# Shaping a minibinder against a Rothia HEAT repeat protein

The starting design is an 86-residue helical minibinder that lays its third helix across the helices of a HEAT repeat domain-containing protein from Rothia.

Target sequence: MGEELKRVVAYKLLSADRDTVIDGLMEMVFAVGDVTWVSEQLCEQADSADTGVSSLAITCFGHLAQLHQQVGDTSRIFQLLRDKHRSPVPDIRGAAEDAMEDISVFMGIDLRKK

Starting design: GRIELKESSKEQARRILIEEFGAPPEDAENIVDALESADPKKRKKSLKKLVFATEVTRSLSHEVRERIQRFLGELSEEVQREAAKQ

Predicted structure:
Amino acid sequence: MGEELKRVVAYKLLSADRDTVIDGLMEMVFAVGDVTWVSEQLCEQADSADTGVSSLAITCFGHLAQLHQQVGDTSRIFQLLRDKHRSPVPDIRGAAEDAMEDISVFMGIDLRKK
Amino acid sequence: GRIELKESSKEQARRILIEEFGAPPEDAENIVDALESADPKKRKKSLKKLVFATEVTRSLSHEVRERIQRFLGELSEEVQREAAKQ
Repeated sequence: MGEELKRVVAYKLLSADRDTVIDGLMEMVFAVGDVTWVSEQLCEQADSADTGVSSLAITCFGHLAQLHQQVGDTSRIFQLLRDKHRSPVPDIRGAAEDAMEDISVFMGIDLRKK
Repeated sequence: GRIELKESSKEQARRILIEEFGAPPEDAENIVDALESADPKKRKKSLKKLVFATEVTRSLSHEVRERIQRFLGELSEEVQREAAKQ
């Protein structure tokens, strides 16, 4: 049953329709439950050319921190967040800051170094 | 300290998470428990994430979204009132 939900979400994430992709992101964060798999999908979507999609994907690491007190492969994810925090795109920097703050609050790990 | 929300408010929050967002029941319980956390940052962030999820989830009908948004507003006021008793 969880594999069928993963297939449905993966199909939504491939959609050309932004709203369908956004719904897929929210569905996998709340409903899929497999943090490793969800984290991998978020990493891919964090590089989306659609800033609305990529900023939401980055923000979703904060949702994982709140829901599961973990974000997946911490060395990969923390480096991703540090890189996005240095992005020239304000919405991407803001999403990374939000995710880092959530990780601090829910996991007790401070990534917001100078 | 921890705050204590009305059982009806917690039950409704759990139902929204399970029925509208598909969260497993154990995860829904953990989210609702965070709203009562002794840490005001955890309470505020947990509520904010529910508000955000409701705003961005396009599959919610307009009527369902408005109902959830109204409930979350009432819940926010309850959290603030209970926190002020500390």

The binder's Leu17, Phe21 and Ala53 gather around the target's Phe30, while Ile31, in binder helix 2, meets target Leu67. Lysines on helix 3 face the target's Glu101, Asp102, Val105 and Phe106, and the following loop reaches target Asp19 and Asp23. However plausible they look, all structures and binding effects here are predictions, not measurements.

Each design is compared with the working design, meaning the best one so far.

## Around the target's Phe30

What does L17K do in helix 1? Predicted binding is sharply reduced. Leu17 rests against target Phe30, whereas the lysine design cannot be placed reliably on the target. A charge probably disrupts this hydrophobic cluster.

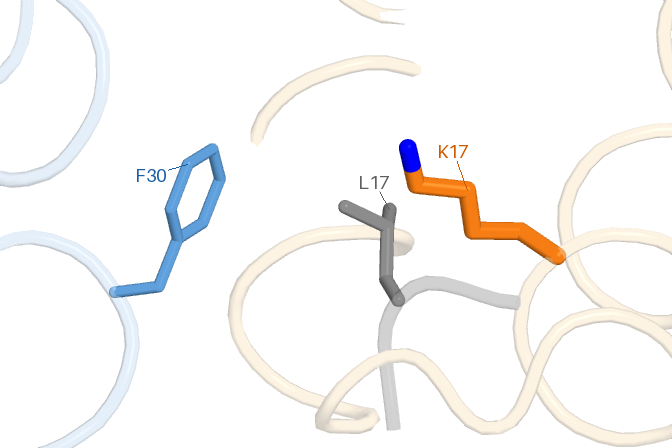
L17K laid onto the earlier pose beside target Phe30, with the old side chain gray, the new one orange and the target's residues blue. Here and below, any dashes link polar atoms that lie close in one sampled model; only those that persist from model to model count as bonds in the text.

How about A53V, in helix 3? This design is expected to be a much weaker binder. Ala53 also touches target Phe30, and with valine the binding arrangement becomes uncertain. There may be no room for a branched side chain, and the starting design stays in place.

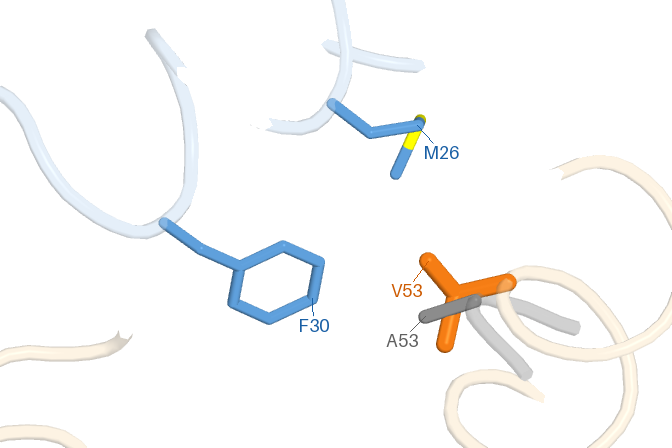
A53V with target Met26 and Phe30.

## Helix 3 and the target's Glu101 to Phe106

What happens with K45L? Predicted affinity is higher, and this becomes the working design. Lys45 forms salt bridges with target Glu101 and Asp102 and touches Phe106. Leucine gives up the bridges, stays against Glu101 and Phe106, and adds target Val105. Covering this nonpolar patch seems to be worth more than the charge pairs, which may gain little when exposed to water.

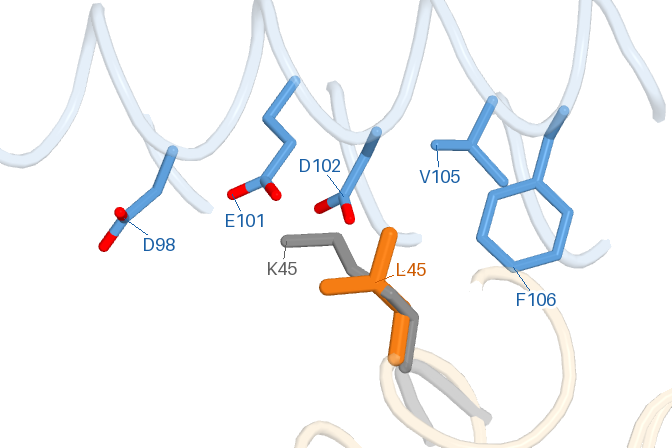
K45L among target Glu101, Asp102, Val105 and Phe106.

## Helix 2 and the target's Gln66 to His68

Does I31V make a difference? The modelled interface improves greatly, and Val31 joins Leu45 in the working design. Isoleucine contacts target Leu67, while the smaller valine meets Gln66. Elsewhere, binder Ser46 gains a backbone hydrogen bond to target Gln66, and binder Phe52 reaches target Thr59. Trimming the side chain may let the helices settle closer together.

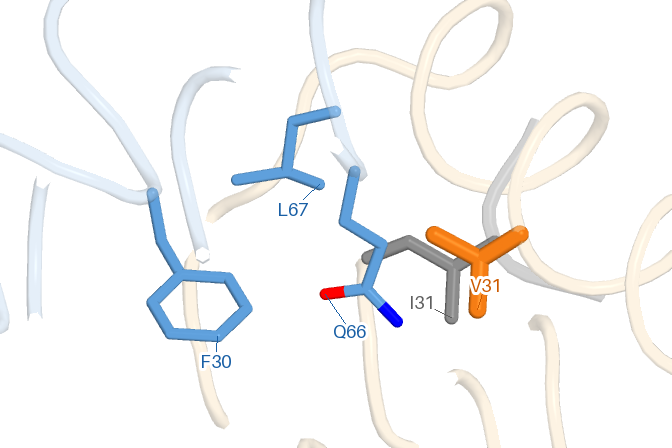
I31V with target Phe30, Gln66 and Leu67.

And D27P, early in helix 2? It is computed to be highly favorable and is carried forward. Aspartate only grazes target Leu67 and His68, but proline sits against both. Binder Asn30 gains a hydrogen bond to target Gln69, and binder Val31 and Ser46 now reach target Leu67 and Phe106, respectively. Proline often suits a helix's first turn, and its rigid ring may steady this one while supplying a compact nonpolar surface.

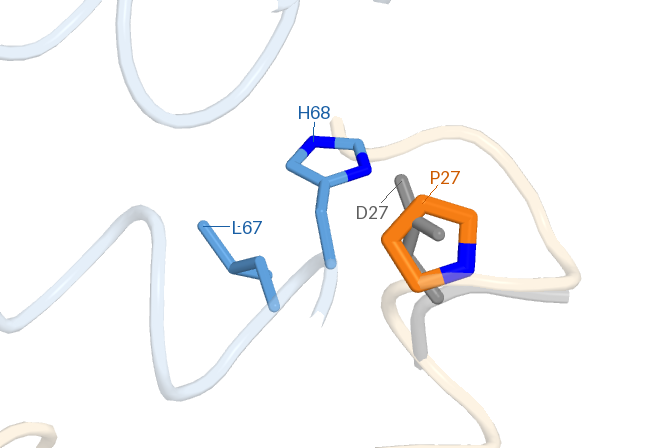
D27P beside target Leu67 and His68.

What follows from P27L? Predicted affinity is far lower. Leucine still contacts target Leu67 and His68, yet the binder loses Asn30's hydrogen bond to target Gln69, Ser46's contact with Phe106 and Arg58's salt bridge with Asp19. The extra bulk may shift the whole binder.

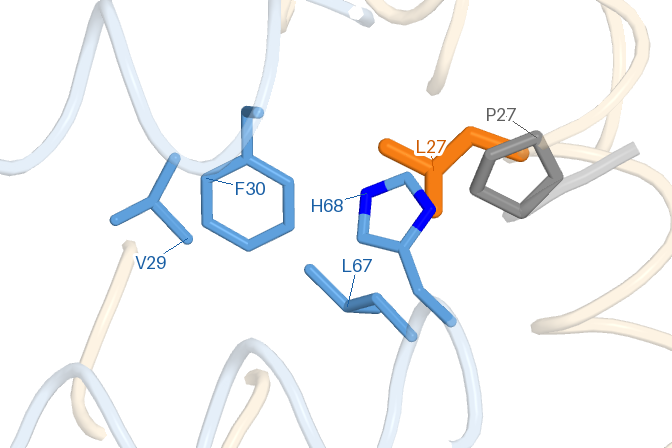
P27L with target Val29, Phe30, Leu67 and His68.

How does P27A compare? Predicted binding is about unchanged, so proline stays. Alanine touches target Leu67 but not His68, while binder Asn30 loses target Gln69 and binder Val31 loses Leu67. Alongside aspartate and leucine, this suggests that being small and nonpolar matters more than the ring itself.

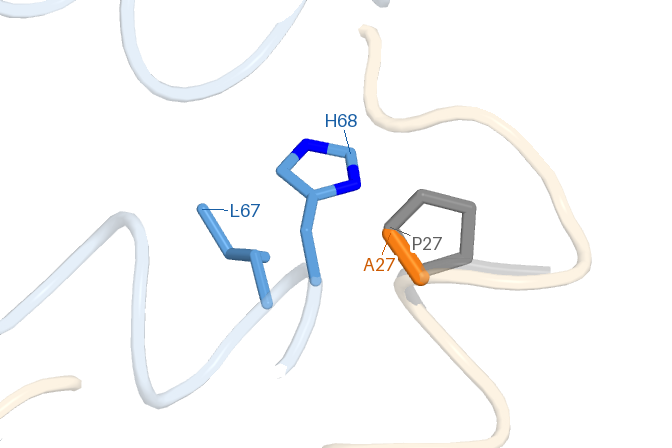
P27A beside target Leu67 and His68.

## Helix 3 and its flanking loops

What does S59R bring to the loop after helix 3? Predicted affinity is much the same, and serine remains. Both residues hydrogen bond to target Asp23 through the backbone. Arginine also leans against Asp23, with no evident benefit.

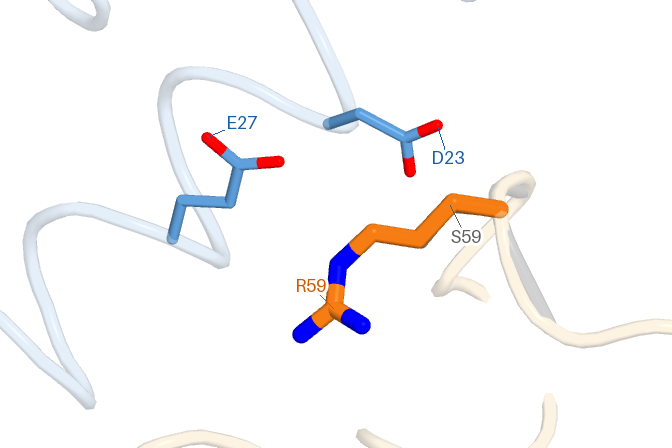
S59R near target Asp23 and Glu27.

What about S46R, within helix 3? The modelled interface deteriorates badly. Ser46 hydrogen bonds to target Gln66 through both side chain and backbone, and nestles against Phe106. Arginine makes no lasting target contact, binder Asn30 loses target Gln69, and binder Val31 leaves Gln66 and Leu67. A long side chain in this snug spot probably pushes the surfaces apart.

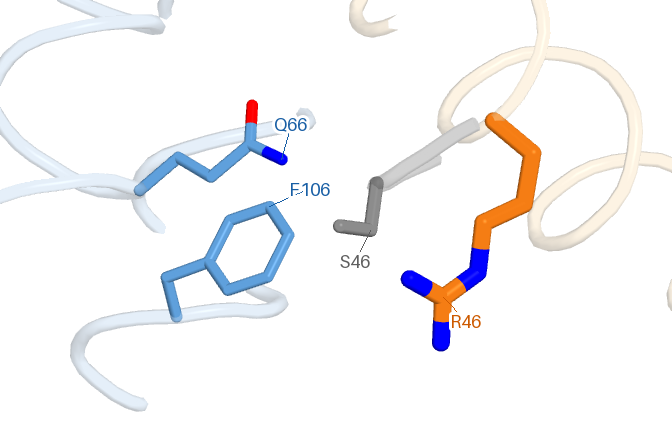
S46R with target Gln66 and Phe106.

Back in the loop, does S59T matter? It is computed to be roughly neutral. Threonine only brushes target Asp23, and the backbone hydrogen bonds to that residue from binder positions 58 and 59 disappear. Those bonds seem dispensable.

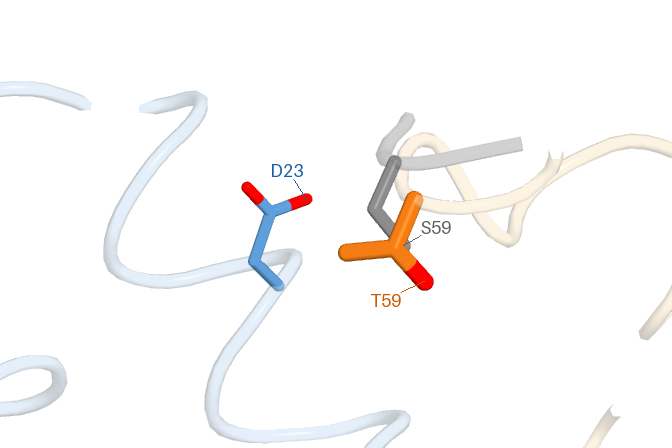
S59T beside target Asp23.

How does S59Q fare? Predicted binding holds level. Glutamine keeps serine's backbone hydrogen bond to target Asp23 and adds some contact with it, much as arginine does.

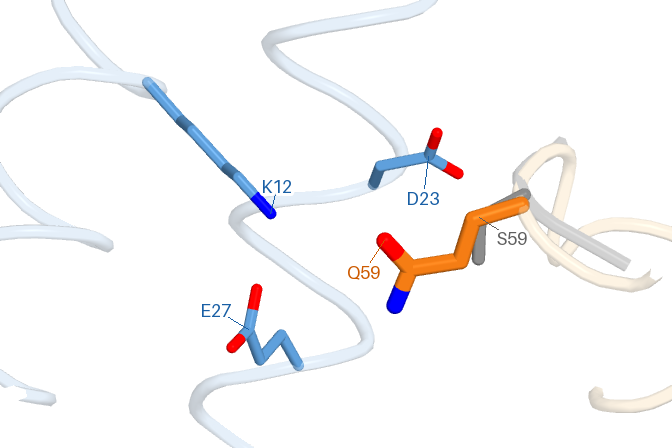
S59Q with target Lys12, Asp23 and Glu27.

What comes of K49R, midway along helix 3? The design is expected to bind about as well, and lysine is retained. Lys49 lies against target Gly62, His63, Gln66 and Asp102, with a backbone hydrogen bond to His63 and a salt bridge to Asp102. Arginine preserves the bridge and hydrogen bonds to His63 and Gln66, but binder Ser46 loses its backbone bond to target Gln66 and its contact with Phe106. The gains and losses may cancel.

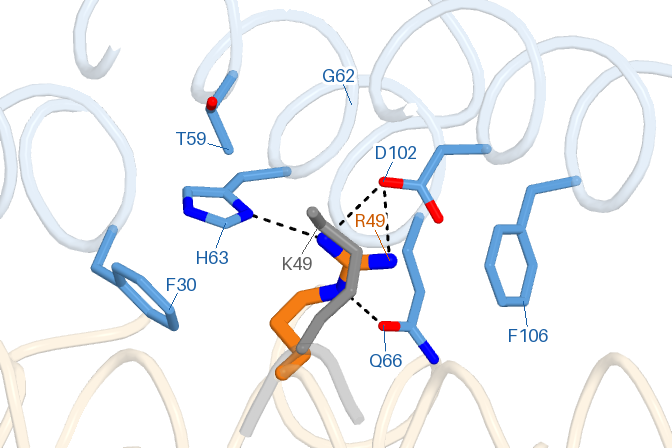
K49R among target Gly62, His63, Gln66 and Asp102.

And S59N? There is no appreciable change in predicted affinity. Asparagine maintains the backbone hydrogen bond to target Asp23 and rests against it. The side chain at binder position 59 appears to matter little, and serine stays.

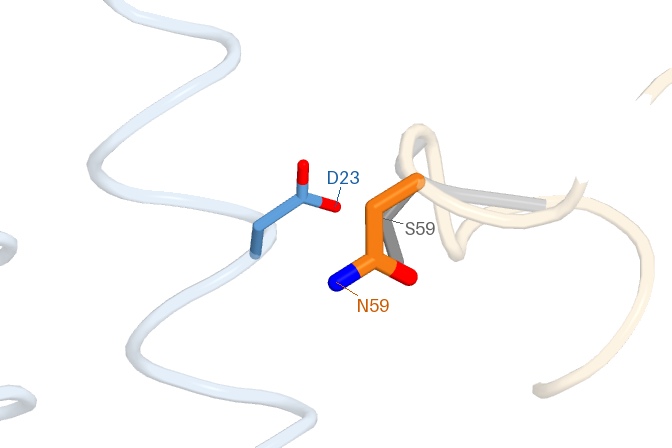
S59N next to target Asp23.

What is the effect of D39L, in the loop before helix 3? It is computed to be strongly unfavorable. Asp39 has no persistent contact with the target, and the leucine design yields no dependable placement, so contacts do not explain the result. One possibility is that aspartate stabilizes the start of helix 3, a common role for this residue.

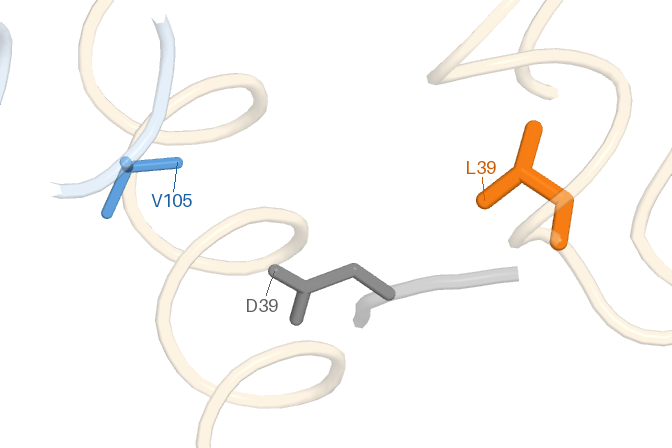
D39L laid onto the earlier pose, with target Val105.

## Helix 2 and the loop leading into it

How does N30V turn out? Predicted binding is greatly reduced. Asn30 hydrogen bonds to the backbone of target Leu67 and to Gln69. Valine's side chain cannot make such bonds and merely skims target Gln66, Leu67 and Gln69. Binder Ser46 also loses its backbone bond to target Gln66 and its contact with Phe106, and binder Lys49 leaves target Gly62. The asparagine likely helps align the wider interface.

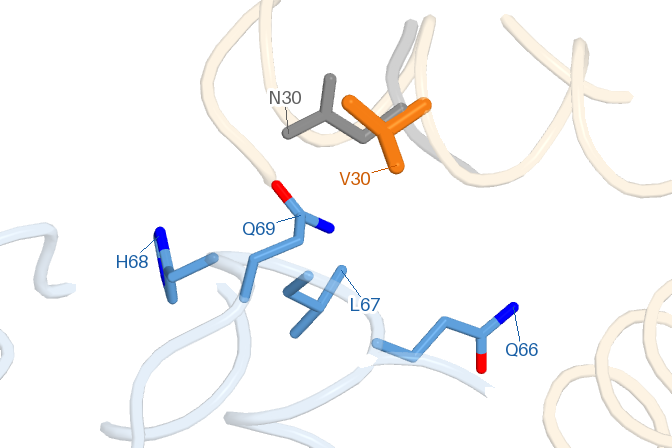
N30V with target Gln66, Leu67, His68 and Gln69.

Does P24S, in the loop, alter anything? The modelled interface is about as good as before, and proline is kept. Pro24 lightly touches target Phe30 and Ala31, and serine just brushes Phe30, as befits a peripheral position.

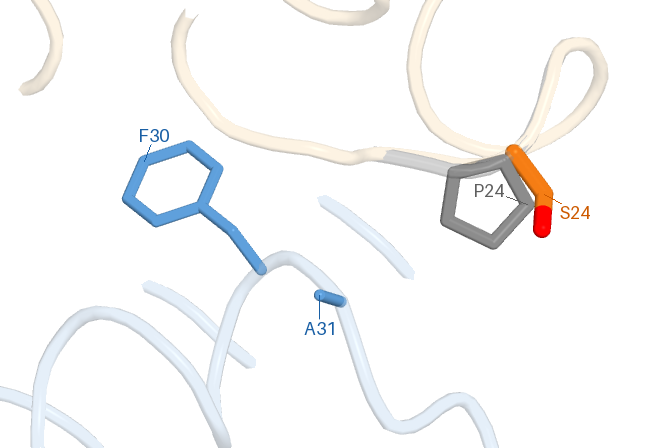
P24S near target Phe30 and Ala31.

What about G22R in the same loop? Predicted affinity hardly moves, so the replacement is not adopted. Glycine has only glancing contact with target Phe30 and Ala31, while arginine lies against target Glu27 and forms a salt bridge. At the rim, the cost of ordering a flexible side chain and displacing water may offset that attraction.

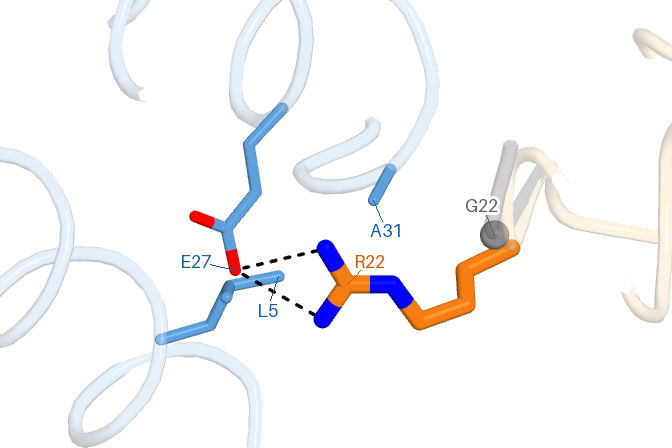
G22R with target Leu5, Glu27 and Ala31.

## The middle of helix 3

What does K48H do? It leaves predicted binding essentially unchanged, and lysine stays. Lys48 scarcely reaches target Asp98 and histidine makes no consistent contact, so there seems to be little to lose.

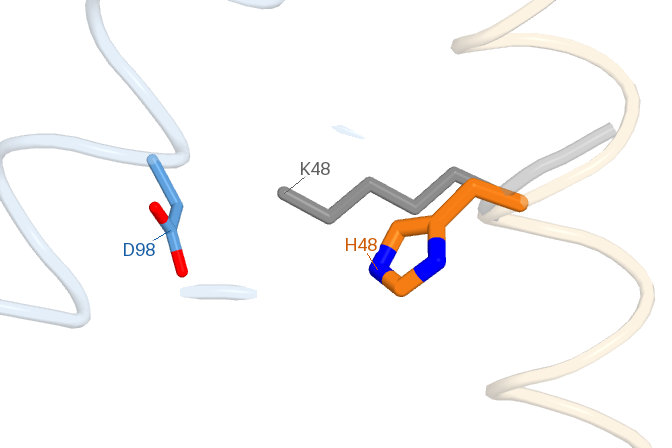
K48H near target Asp98.

How does S46L perform? This design is expected to be a weaker binder. Leucine gives up serine's hydrogen bonds to target Gln66 and only grazes Gln66 and Phe106. Binder Leu17 comes away from target Phe30, and binder Val31 from target Gln66 and Leu67. As with arginine, added bulk and lost hydrogen bonding are both plausible causes.

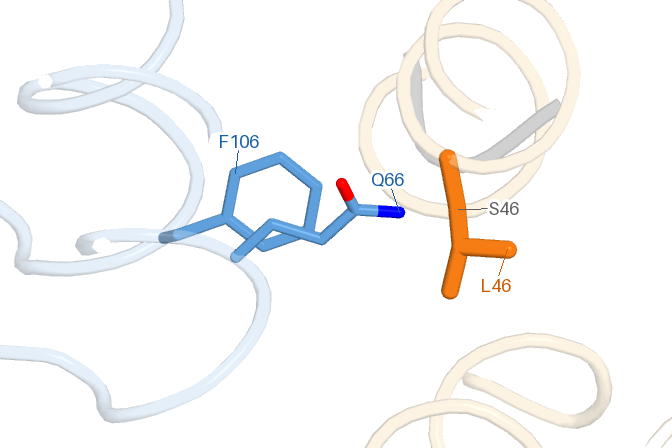
S46L with target Gln66 and Phe106.

## The interface as a whole

The best design overall combines K45L, I31V and D27P. It is expected to be a much stronger binder than the starting design, and its interface is modelled with confidence.

Final design: GRIELKESSKEQARRILIEEFGAPPEPAENVVDALESADPKKRKLSLKKLVFATEVTRSLSHEVRERIQRFLGELSEEVQREAAKQ

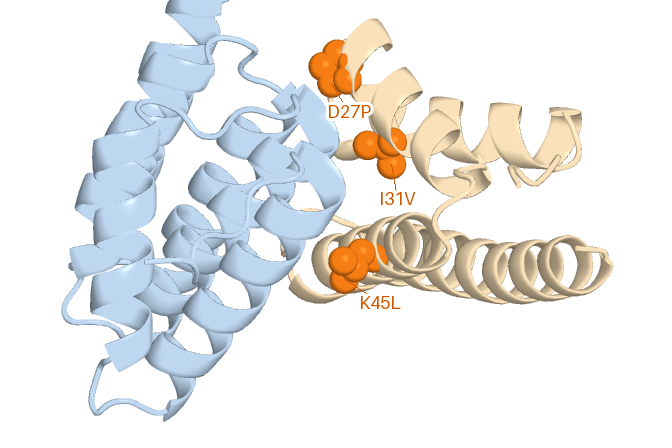
The final complex, with the target pale blue, the binder pale orange and the side chains from D27P, I31V and K45L as orange spheres.

The predictions favor a close fit around three parts of this target. Its Phe30 calls for a hydrophobic cradle, here the binder's Leu17, Phe21 and small Ala53. Its Gln66 to Gln69 stretch suits proline or alanine at binder position 27, valine over isoleucine at 31, and compact hydrogen bonding residues at 30 and 46, here asparagine and serine. Its Val105 and Phe106 patch prefers leucine to lysine at binder position 45, while either lysine or arginine at 49 can pair with nearby target Asp102.

The replacements tried at binder positions 22, 24, 48 and 59 make little predicted difference, even when they add contacts. The changes to avoid, according to the models, are a charge at 17, extra bulk at 27, 46 or 53, and hydrophobic replacements for the binder's Asn30 or Asp39.